The target is dihydrofolate reductase from Cyanophyceae.

Target sequence: MTPSIILYIATSLDGYIATADGNVEWLSQFESNEEDYGYATFFESIDGLVMGRTTYDQVLGFGDWVYGEKPCWVCTGRSLQPPRANIFPTNQSPTQLVQMAEAQGIQRLWLVGGAKLAASFREAGLISEFMLSWMPIFLGKGIPLFPSSERTDTLQLVKSQVFASGVIQTHYVQQV

Starting minibinder: KKELTDEELENLTFEQFVELIKEYFGIDASVEKAMSLYKSFKKFYKKHGKGLKTEDLFKQFRAMLFYFGIWFHFRFR

Computed backbone of the complex, before any changes:
């Protein structure tokens, strides 16, 4: 069984994941003490994570690793000595990484980011599910979630949900 | 909300941090959770925090935690 690769991520309404310098402060206005935007259910559904090196360095910089024992692949060409046995540096392509994850029995892999890695998975046609939180804000510019591509994909809407904050979540799956 | 200098933020004690997260995040965390956030905050401040107003610093810290799903591991588990 080929693993499902799930892009679970927030974006501005105009399609940016961060300001040009990687700042995400604009997300703070959409936080709620009572609403997790489905994160707990999503996190329980995944068997592992994949992220780029910049994303990994940001996450590791926040202190304790919160993703538990789920395996995490870090896409990097630079050497990395991870502080945990469940973190796997790799320089393999998205296609090779998916094959490796399948061989290890991974069924659902969270593609955490960043934008360059997500683009690589998308260009290879490997993203199975798009769980997008659309924040009611225009950033105007920044790091695009979906940069320009020659690839066209038709998706099937599985679910949408509107939140009191004005956030809309959409869950699209790649058509087989 | 209390503004702190860069020197005060660089030397922020755990006890001071606990009061600040109560003020800015609205949480009264267990010692274990608060210590984890404090360690994360110290690393975040070193990389990004110098020169920011205190409110903006805490907003940016919370937003980064939110963006990567980390906030939900502290808030809802």
């Amino acid at each position: 069984m080929t693993p499902s690769i799930i892009l679970y991520i927030a974006t501005s309404l105009d399609g940016y994941i961060a300001t040009a310098d990687g700042n995400v402060e604009w997300l703070s206005q959409f936080e709620s003490n009572e609403e997790d935007y489905g994160y707990a259910t999503f996190f329980e559904s995944i068997d592992g994570l994949v992220m780029g090196r910049t994303t990994y360095d940001q996450v590791l910089g926040f202190g304790d690793w919160v993703y538990g024992e789920k395996p995490c692949w870090v896409c990097t060409g630079r050497s990395l000595q991870p502080p945990r046995a469940n973190i796997f540096p790799t320089n393999q392509s998205p296609t090779q990484l998916v094959q490796m994850a399948e061989a290890q029995g991974i069924q659902r892999l969270w593609l955490v980011g960043g934008a360059k890695l997500a683009a690589s998975f998308r260009e290879a046609g490997l993203i199975s599910e798009f769980m997008l939180s659309w924040m009611p804000i225009f950033l105007g510019k920044g790091i695009p979630l979906f940069p320009s591509s020659e690839r066209t994909d038709t998706l099937q809407l599985v679910k949408s949900q509107v939140f009191a904050s004005g956030v809309i979540q959409t869950h699209y799956v790649q058509q087989v | 909300k209390k503004e702190l200098t860069d020197e005060e933020l660089e030397n922020l004690t755990f006890e001071q941090f606990v009061e600040l997260i109560k003020e800015y995040f609205g949480i009264d965390a267990s010692v274990e959770k608060a210590m984890s956030l404090y360690k994360s905050f110290k690393k975040f401040y070193k990389k990004h925090g110098k020169g920011l107003k205190t409110e903006d610093l805490f907003k940016q810290f919370r937003a980064m935690l939110f963006y990567f799903g980390i906030w939900f591991h502290f808030r809802f588990r």

All structures and binding effects described here come from computation rather than measurement.

What happens when the binder takes Ser36 to Asn, Gln60 to Arg, Ala63 to Glu and Gly69 to Ala? On the target, Ser36 hydrogen-bonds to Asp64, Gln60 touches Asn23 and Glu25, Ala63 rests against Val24, Glu25 and Ser28, and Gly69 grazes Tyr39. Predicted affinity is far lower than for the starting design, which remains the reference. No reliable pose emerges, though Glu63 may be too large and too negative beside the target's Glu25.

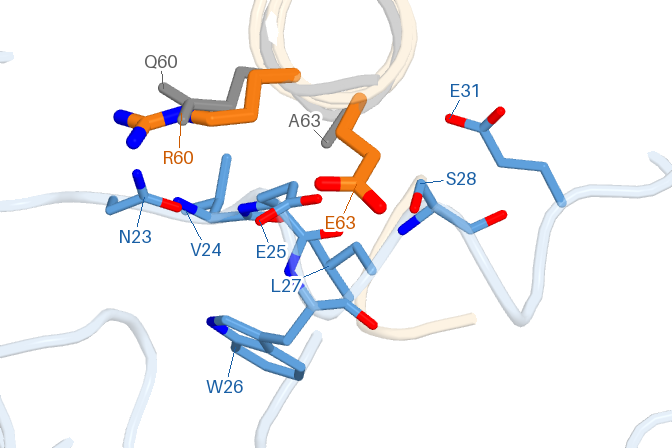
Ala63 to Glu and Gln60 to Arg, overlaid on the reference pose near target Asn23 to Ser28, with old side chains gray, new ones orange and target residues blue. Here and below, any dashes link polar atoms that lie close in one sampled model; the text counts only contacts that most of the models share.

How about Lys59 to Asn with Phe76 to Arg? Lys59 touches the target's Glu25, and Phe76 lies along its Asn33 to Asp36 loop. The pair is predicted to be neutral and is not kept. Asn59 still reaches Glu25 while Arg76 finds no steady partner, suggesting that the ring contributes little.

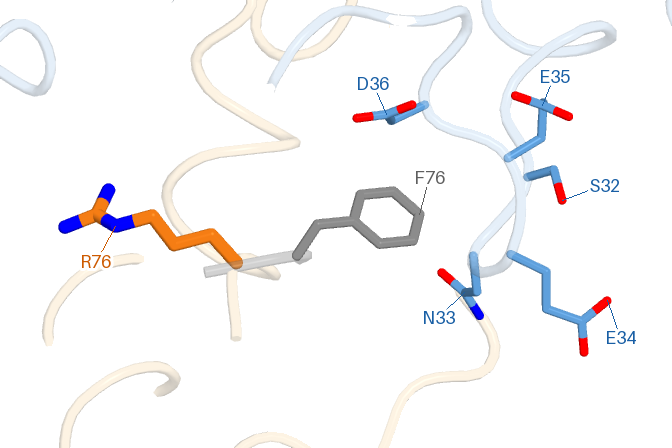
Phe76 to Arg beside target Ser32 to Asp36.

Where do Phe25 to Leu, Ser36 to Leu, Lys59 to Glu and Phe76 to Met lead? Phe25 brushes the target's Asn33, and the others contact its Asp64, Glu25 and Asn33 loop, respectively. This round is expected to reduce affinity. The pose is uncertain, but Leu36 cannot make serine's hydrogen bond, and Glu59 could repel the target's Glu25.

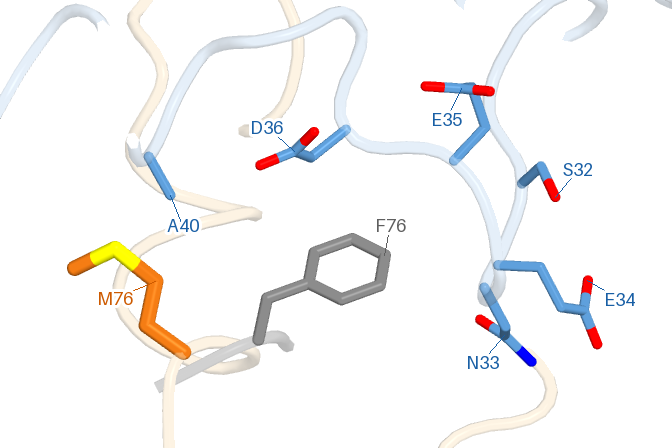
Phe76 to Met beside target Ser32 to Asp36.

What do Ala63 to Trp and Phe74 to His do? Ala63 sits against the target's Val24, Glu25 and Ser28, and Phe74 against its Val66. The predicted effect is strongly deleterious, with no dependable pose. Tryptophan probably overfills the space that held a methyl group, although the more polar His74 may share the blame.

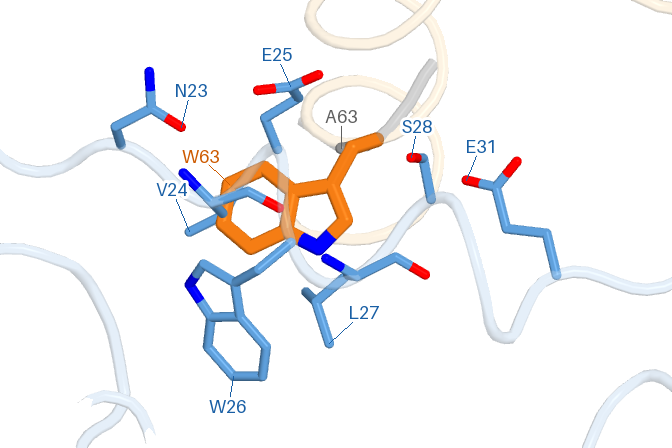
Ala63 to Trp, overlaid on the reference pose near target Val24, Glu25 and Ser28.

And Ala63 to Pro with Phe66 to His? Both lie in the binder's fourth helix, Ala63 by the target's Val24 and Phe66 against its Leu27, Glu31 and Tyr37. Predicted affinity drops sharply, and the binder cannot be placed with confidence. Proline lacks a backbone NH and may distort this helix, which carries much of the interface.

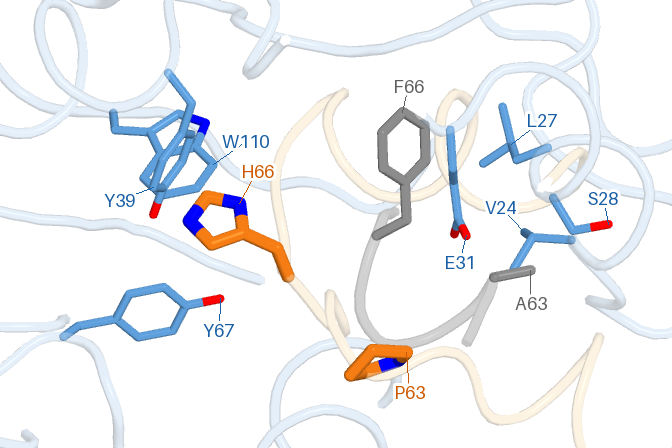
Ala63 to Pro and Phe66 to His, overlaid on the reference pose near target Val24, Leu27 and Glu31.

What comes of Ser40 to Gln, Met64 to Phe, Ile70 to Phe and His73 to Phe? The first three all touch the target's Phe62, with Ser40 hydrogen-bonding to its backbone, while His73 hydrogen-bonds to the target's Tyr39 and Val66 backbone. The set is predicted to be deleterious. No clear pose forms, but added bulk around that Phe62 and the loss of histidine's hydrogen bonds are plausible causes.

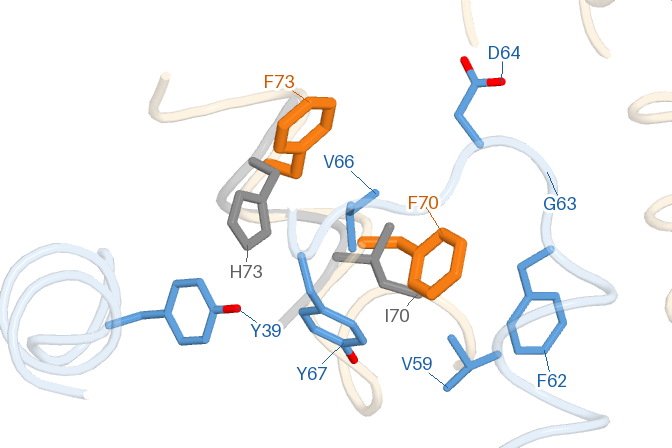
Ile70 to Phe and His73 to Phe near target Tyr39, Phe62 and Val66.

How does Ser40 to Lys fare alongside Gln60 to Glu? The original residues hydrogen-bond to the target's Phe62 backbone and Asn23, respectively. Predicted affinity is lower, and the binding geometry is unresolved. Lysine may be too long to stand in for serine, and Glu60 would put a negative charge near the target's Glu25.

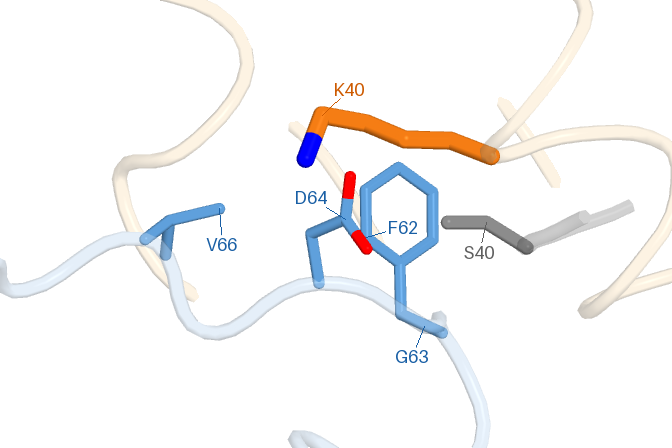
Ser40 to Lys near target Phe62, Gly63 and Asp64.

What follows from Arg62 to Lys, Leu65 to Met, Tyr67 to Val and Arg75 to Met? On the target, Arg62 forms a salt bridge with Glu31, Leu65 touches Phe62, Tyr67 covers Val24 and Leu27, and Arg75 hydrogen-bonds to Asn33. Together they are expected to enhance affinity, and this variant becomes the reference.

Lys62, Met65 and Val67 keep contact with the target's Glu31, Phe62 and Val24, but the salt bridge goes and Met75 has no steady partner. Elsewhere, the binder's Gln60 gains a hydrogen bond to the target's Val24 backbone, while Ser36 and His73 each lose one. The smaller Val67 may let the helix settle better, but the contacts do not clearly explain the gain.

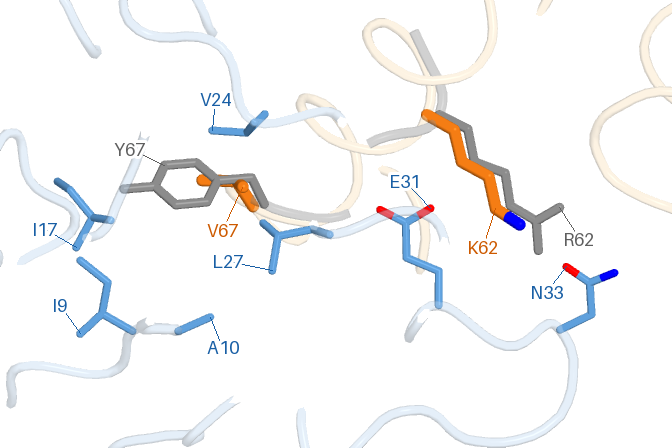
Tyr67 to Val and Arg62 to Lys near target Val24, Leu27 and Glu31.

On this new reference, what is the effect of Phe44 to Tyr and Ile70 to Met? Both touch the target's Phe62, and Ile70 also meets its Val59 and Val66. The pair is expected to reduce affinity. Tyr44 adds a backbone hydrogen bond to the target's Gly61, but Met70 loses Val59, so branched isoleucine may fill this hydrophobic patch better.

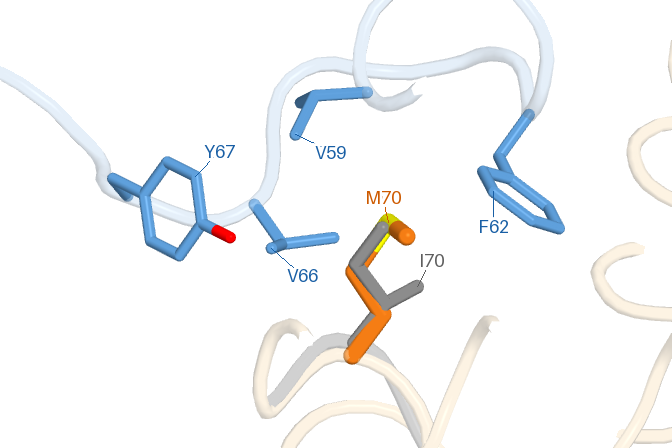
Ile70 to Met among target Val59, Phe62 and Val66.

What about Ile70 to Lys with His73 to Phe? Ile70 occupies that same patch, while His73 hydrogen-bonds to the target's Tyr39 and touches its Phe43 and Val66. Predicted affinity is much lower, with no trustworthy pose. Lysine would probably bury a charge among nonpolar groups, and phenylalanine cannot replace the hydrogen bond.

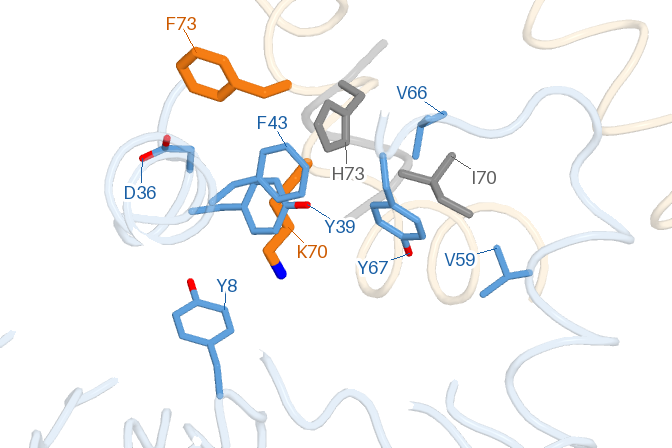
Ile70 to Lys and His73 to Phe, overlaid on the reference pose near target Tyr39, Phe43, Val59 and Val66.

How do Phe66 to Lys and Phe72 to His play out? Phe66 lies against the target's Glu31 and Tyr37, and Phe72 against its Asp36 and Tyr39. The pair is predicted to be strongly beneficial and is carried forward as the reference.

Lys66 forms a salt bridge with the target's Glu31 and a hydrogen bond to its Ser32 backbone. His72 rests on the target's Tyr39 and Ala40, and the neighboring His73 and Phe74 pick up contacts with its Tyr67 and Val66. Polar side chains likely suit this acidic edge better than phenyl rings, though neither substitution is tested alone.

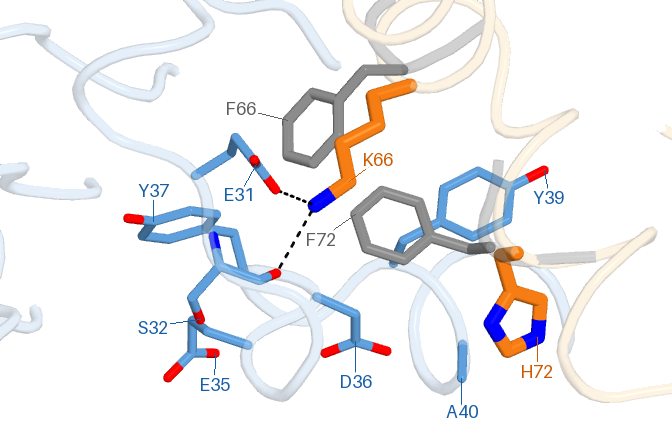
Phe66 to Lys and Phe72 to His near target Glu31, Ser32, Tyr39 and Ala40.

What happens with Ser40 to Phe and Lys62 to Leu? Ser40 hydrogen-bonds to the target's Phe62 backbone, and Lys62 now makes a salt bridge with its Glu31 and a hydrogen bond to its Asn33. A large fall in affinity is predicted, and no convincing pose appears. Neither new side chain can make those polar contacts, the likeliest explanation.

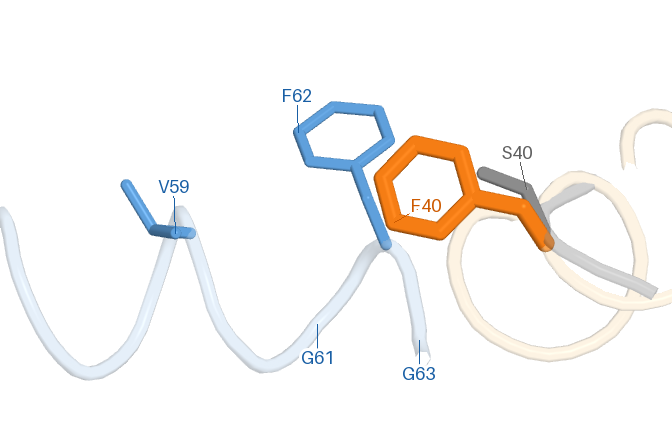
Ser40 to Phe, overlaid on the reference pose near target Gly61, Phe62 and Gly63.

How does the binder respond to Gly26 to Glu, Phe44 to Tyr, Gln60 to Ala and Met64 to Phe? On the target, Gly26 skims Asn33, Phe44 touches Phe62, Gln60 hydrogen-bonds to the backbone of Val24 and Glu25, and Met64 spans Val24, Gln58 and Phe62. Predicted affinity is far lower.

Glu26 remains peripheral, Tyr44 has no steady contact and Ala60 loses the hydrogen bonds. Phe64 gives up the target's Val24, and the binder's Phe68 slips off the target's Phe62. Polar anchoring and core packing seem to suffer together.

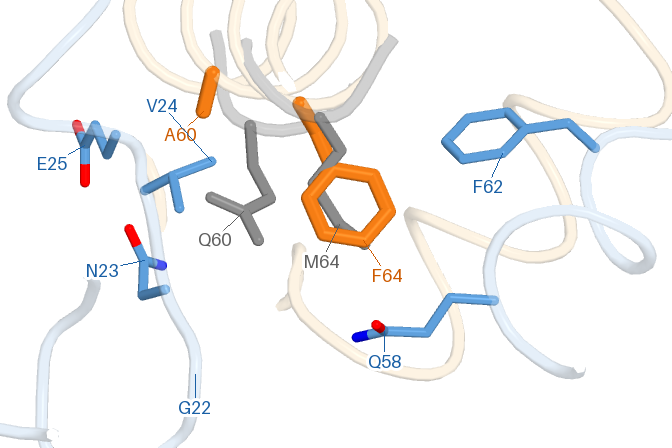
Met64 to Phe and Gln60 to Ala near target Val24, Glu25, Gln58 and Phe62.

What results from Gln60 to Lys, Ala63 to Ile, Lys66 to Phe and Phe68 to Met? Gln60 and Ala63 meet the target's Val24, Lys66 pairs with its Glu31, and Phe68 nestles among its Thr55, Gln58, Val59, Phe62 and Val112. These substitutions are expected to reduce affinity greatly. With the pose in doubt, the lost salt bridge, a missing aromatic anchor and crowding at position 63 are all candidates.

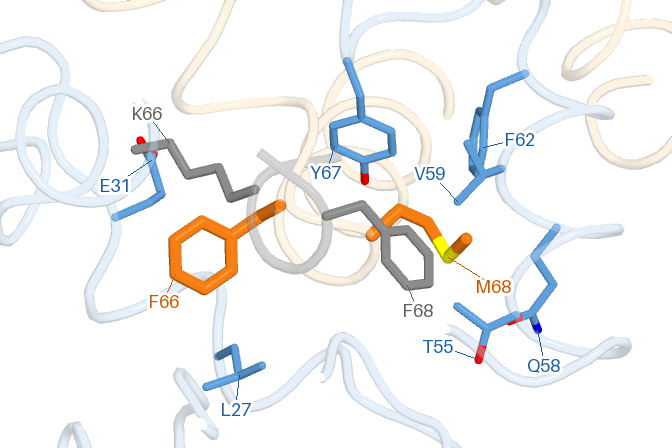
Phe68 to Met and Lys66 to Phe near target Glu31, Thr55, Val59 and Phe62.

What of Ala63 to Glu with Met65 to Leu? Ala63 touches the target's Val24, and Met65 its Phe62. The outcome is predicted to be highly deleterious, leaving no credible pose. Leu65 was accommodated in the starting design, so Glu63 is the likelier cause, in keeping with every other variant that replaces this alanine.

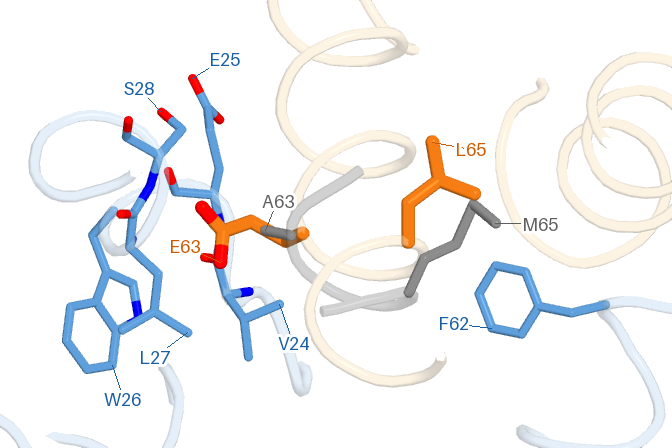
Ala63 to Glu and Met65 to Leu, overlaid on the reference pose near target Val24, Glu25 and Phe62.

And what do Met64 to Leu and Phe76 to Thr bring? Met64 contacts the target's Val24, Gln58 and Phe62, while Phe76 only brushes its Asn33. Predicted affinity is essentially unchanged, so the reference stays. Leu64 loses Gln58 but keeps both hydrophobic partners, which may be what matters, and Thr76 makes no lasting contact.

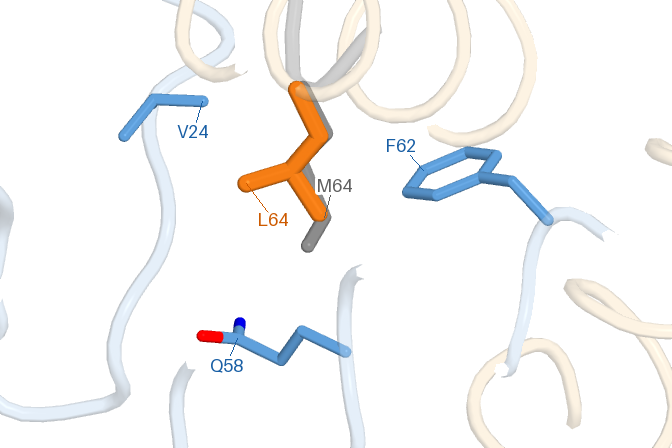
Met64 to Leu near target Val24, Gln58 and Phe62.

The best design carries Arg62 to Lys, Leu65 to Met, Phe66 to Lys, Tyr67 to Val, Phe72 to His and Arg75 to Met. Its interface is modelled with confidence, and its predicted affinity is far higher than at the start.

Final sequence: KKELTDEELENLTFEQFVELIKEYFGIDASVEKAMSLYKSFKKFYKKHGKGLKTEDLFKQFKAMMKVFGIWHHFMFR

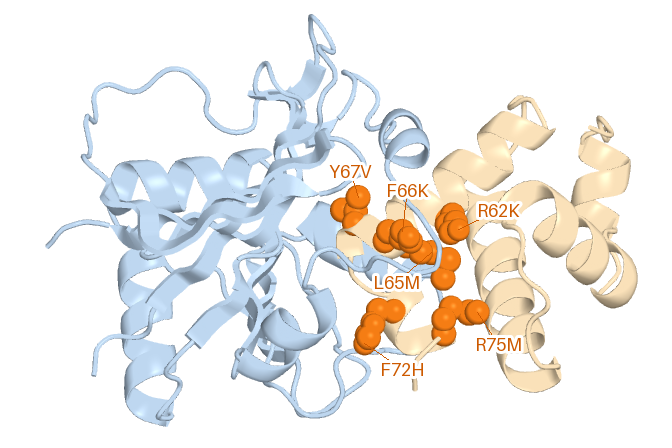
The final complex, with the target pale blue, the binder pale orange and side chains that differ from the start as orange spheres.

For this target, the predictions favor a closely fitted hydrophobic core with polar edges. The binder's Phe44, Phe61, Met64, Met65, Phe68 and Ile70 surround the target's Phe62, with Phe68 reaching in to Val112. Facing the target's Val24, the favored residues are a tiny Ala63, a compact Val67 and Met or Leu at 64. At the edges, the binder's Lys62 and Lys66 pair with the target's Glu31, Ser40 and Gln60 hydrogen-bond to its backbone, and His72 and His73 meet its Tyr39. Binder position 76 appears tolerant.

Because substitutions always came in groups, the cautions are inferences. The predictions argue against bulk at binder positions 40 and 63, proline in the fourth helix, replacing Ile70, new acidic residues near the target's Glu25, and trading hydrogen-bonding or salt-bridging side chains at 60, 62, 66 and 73 for nonpolar ones.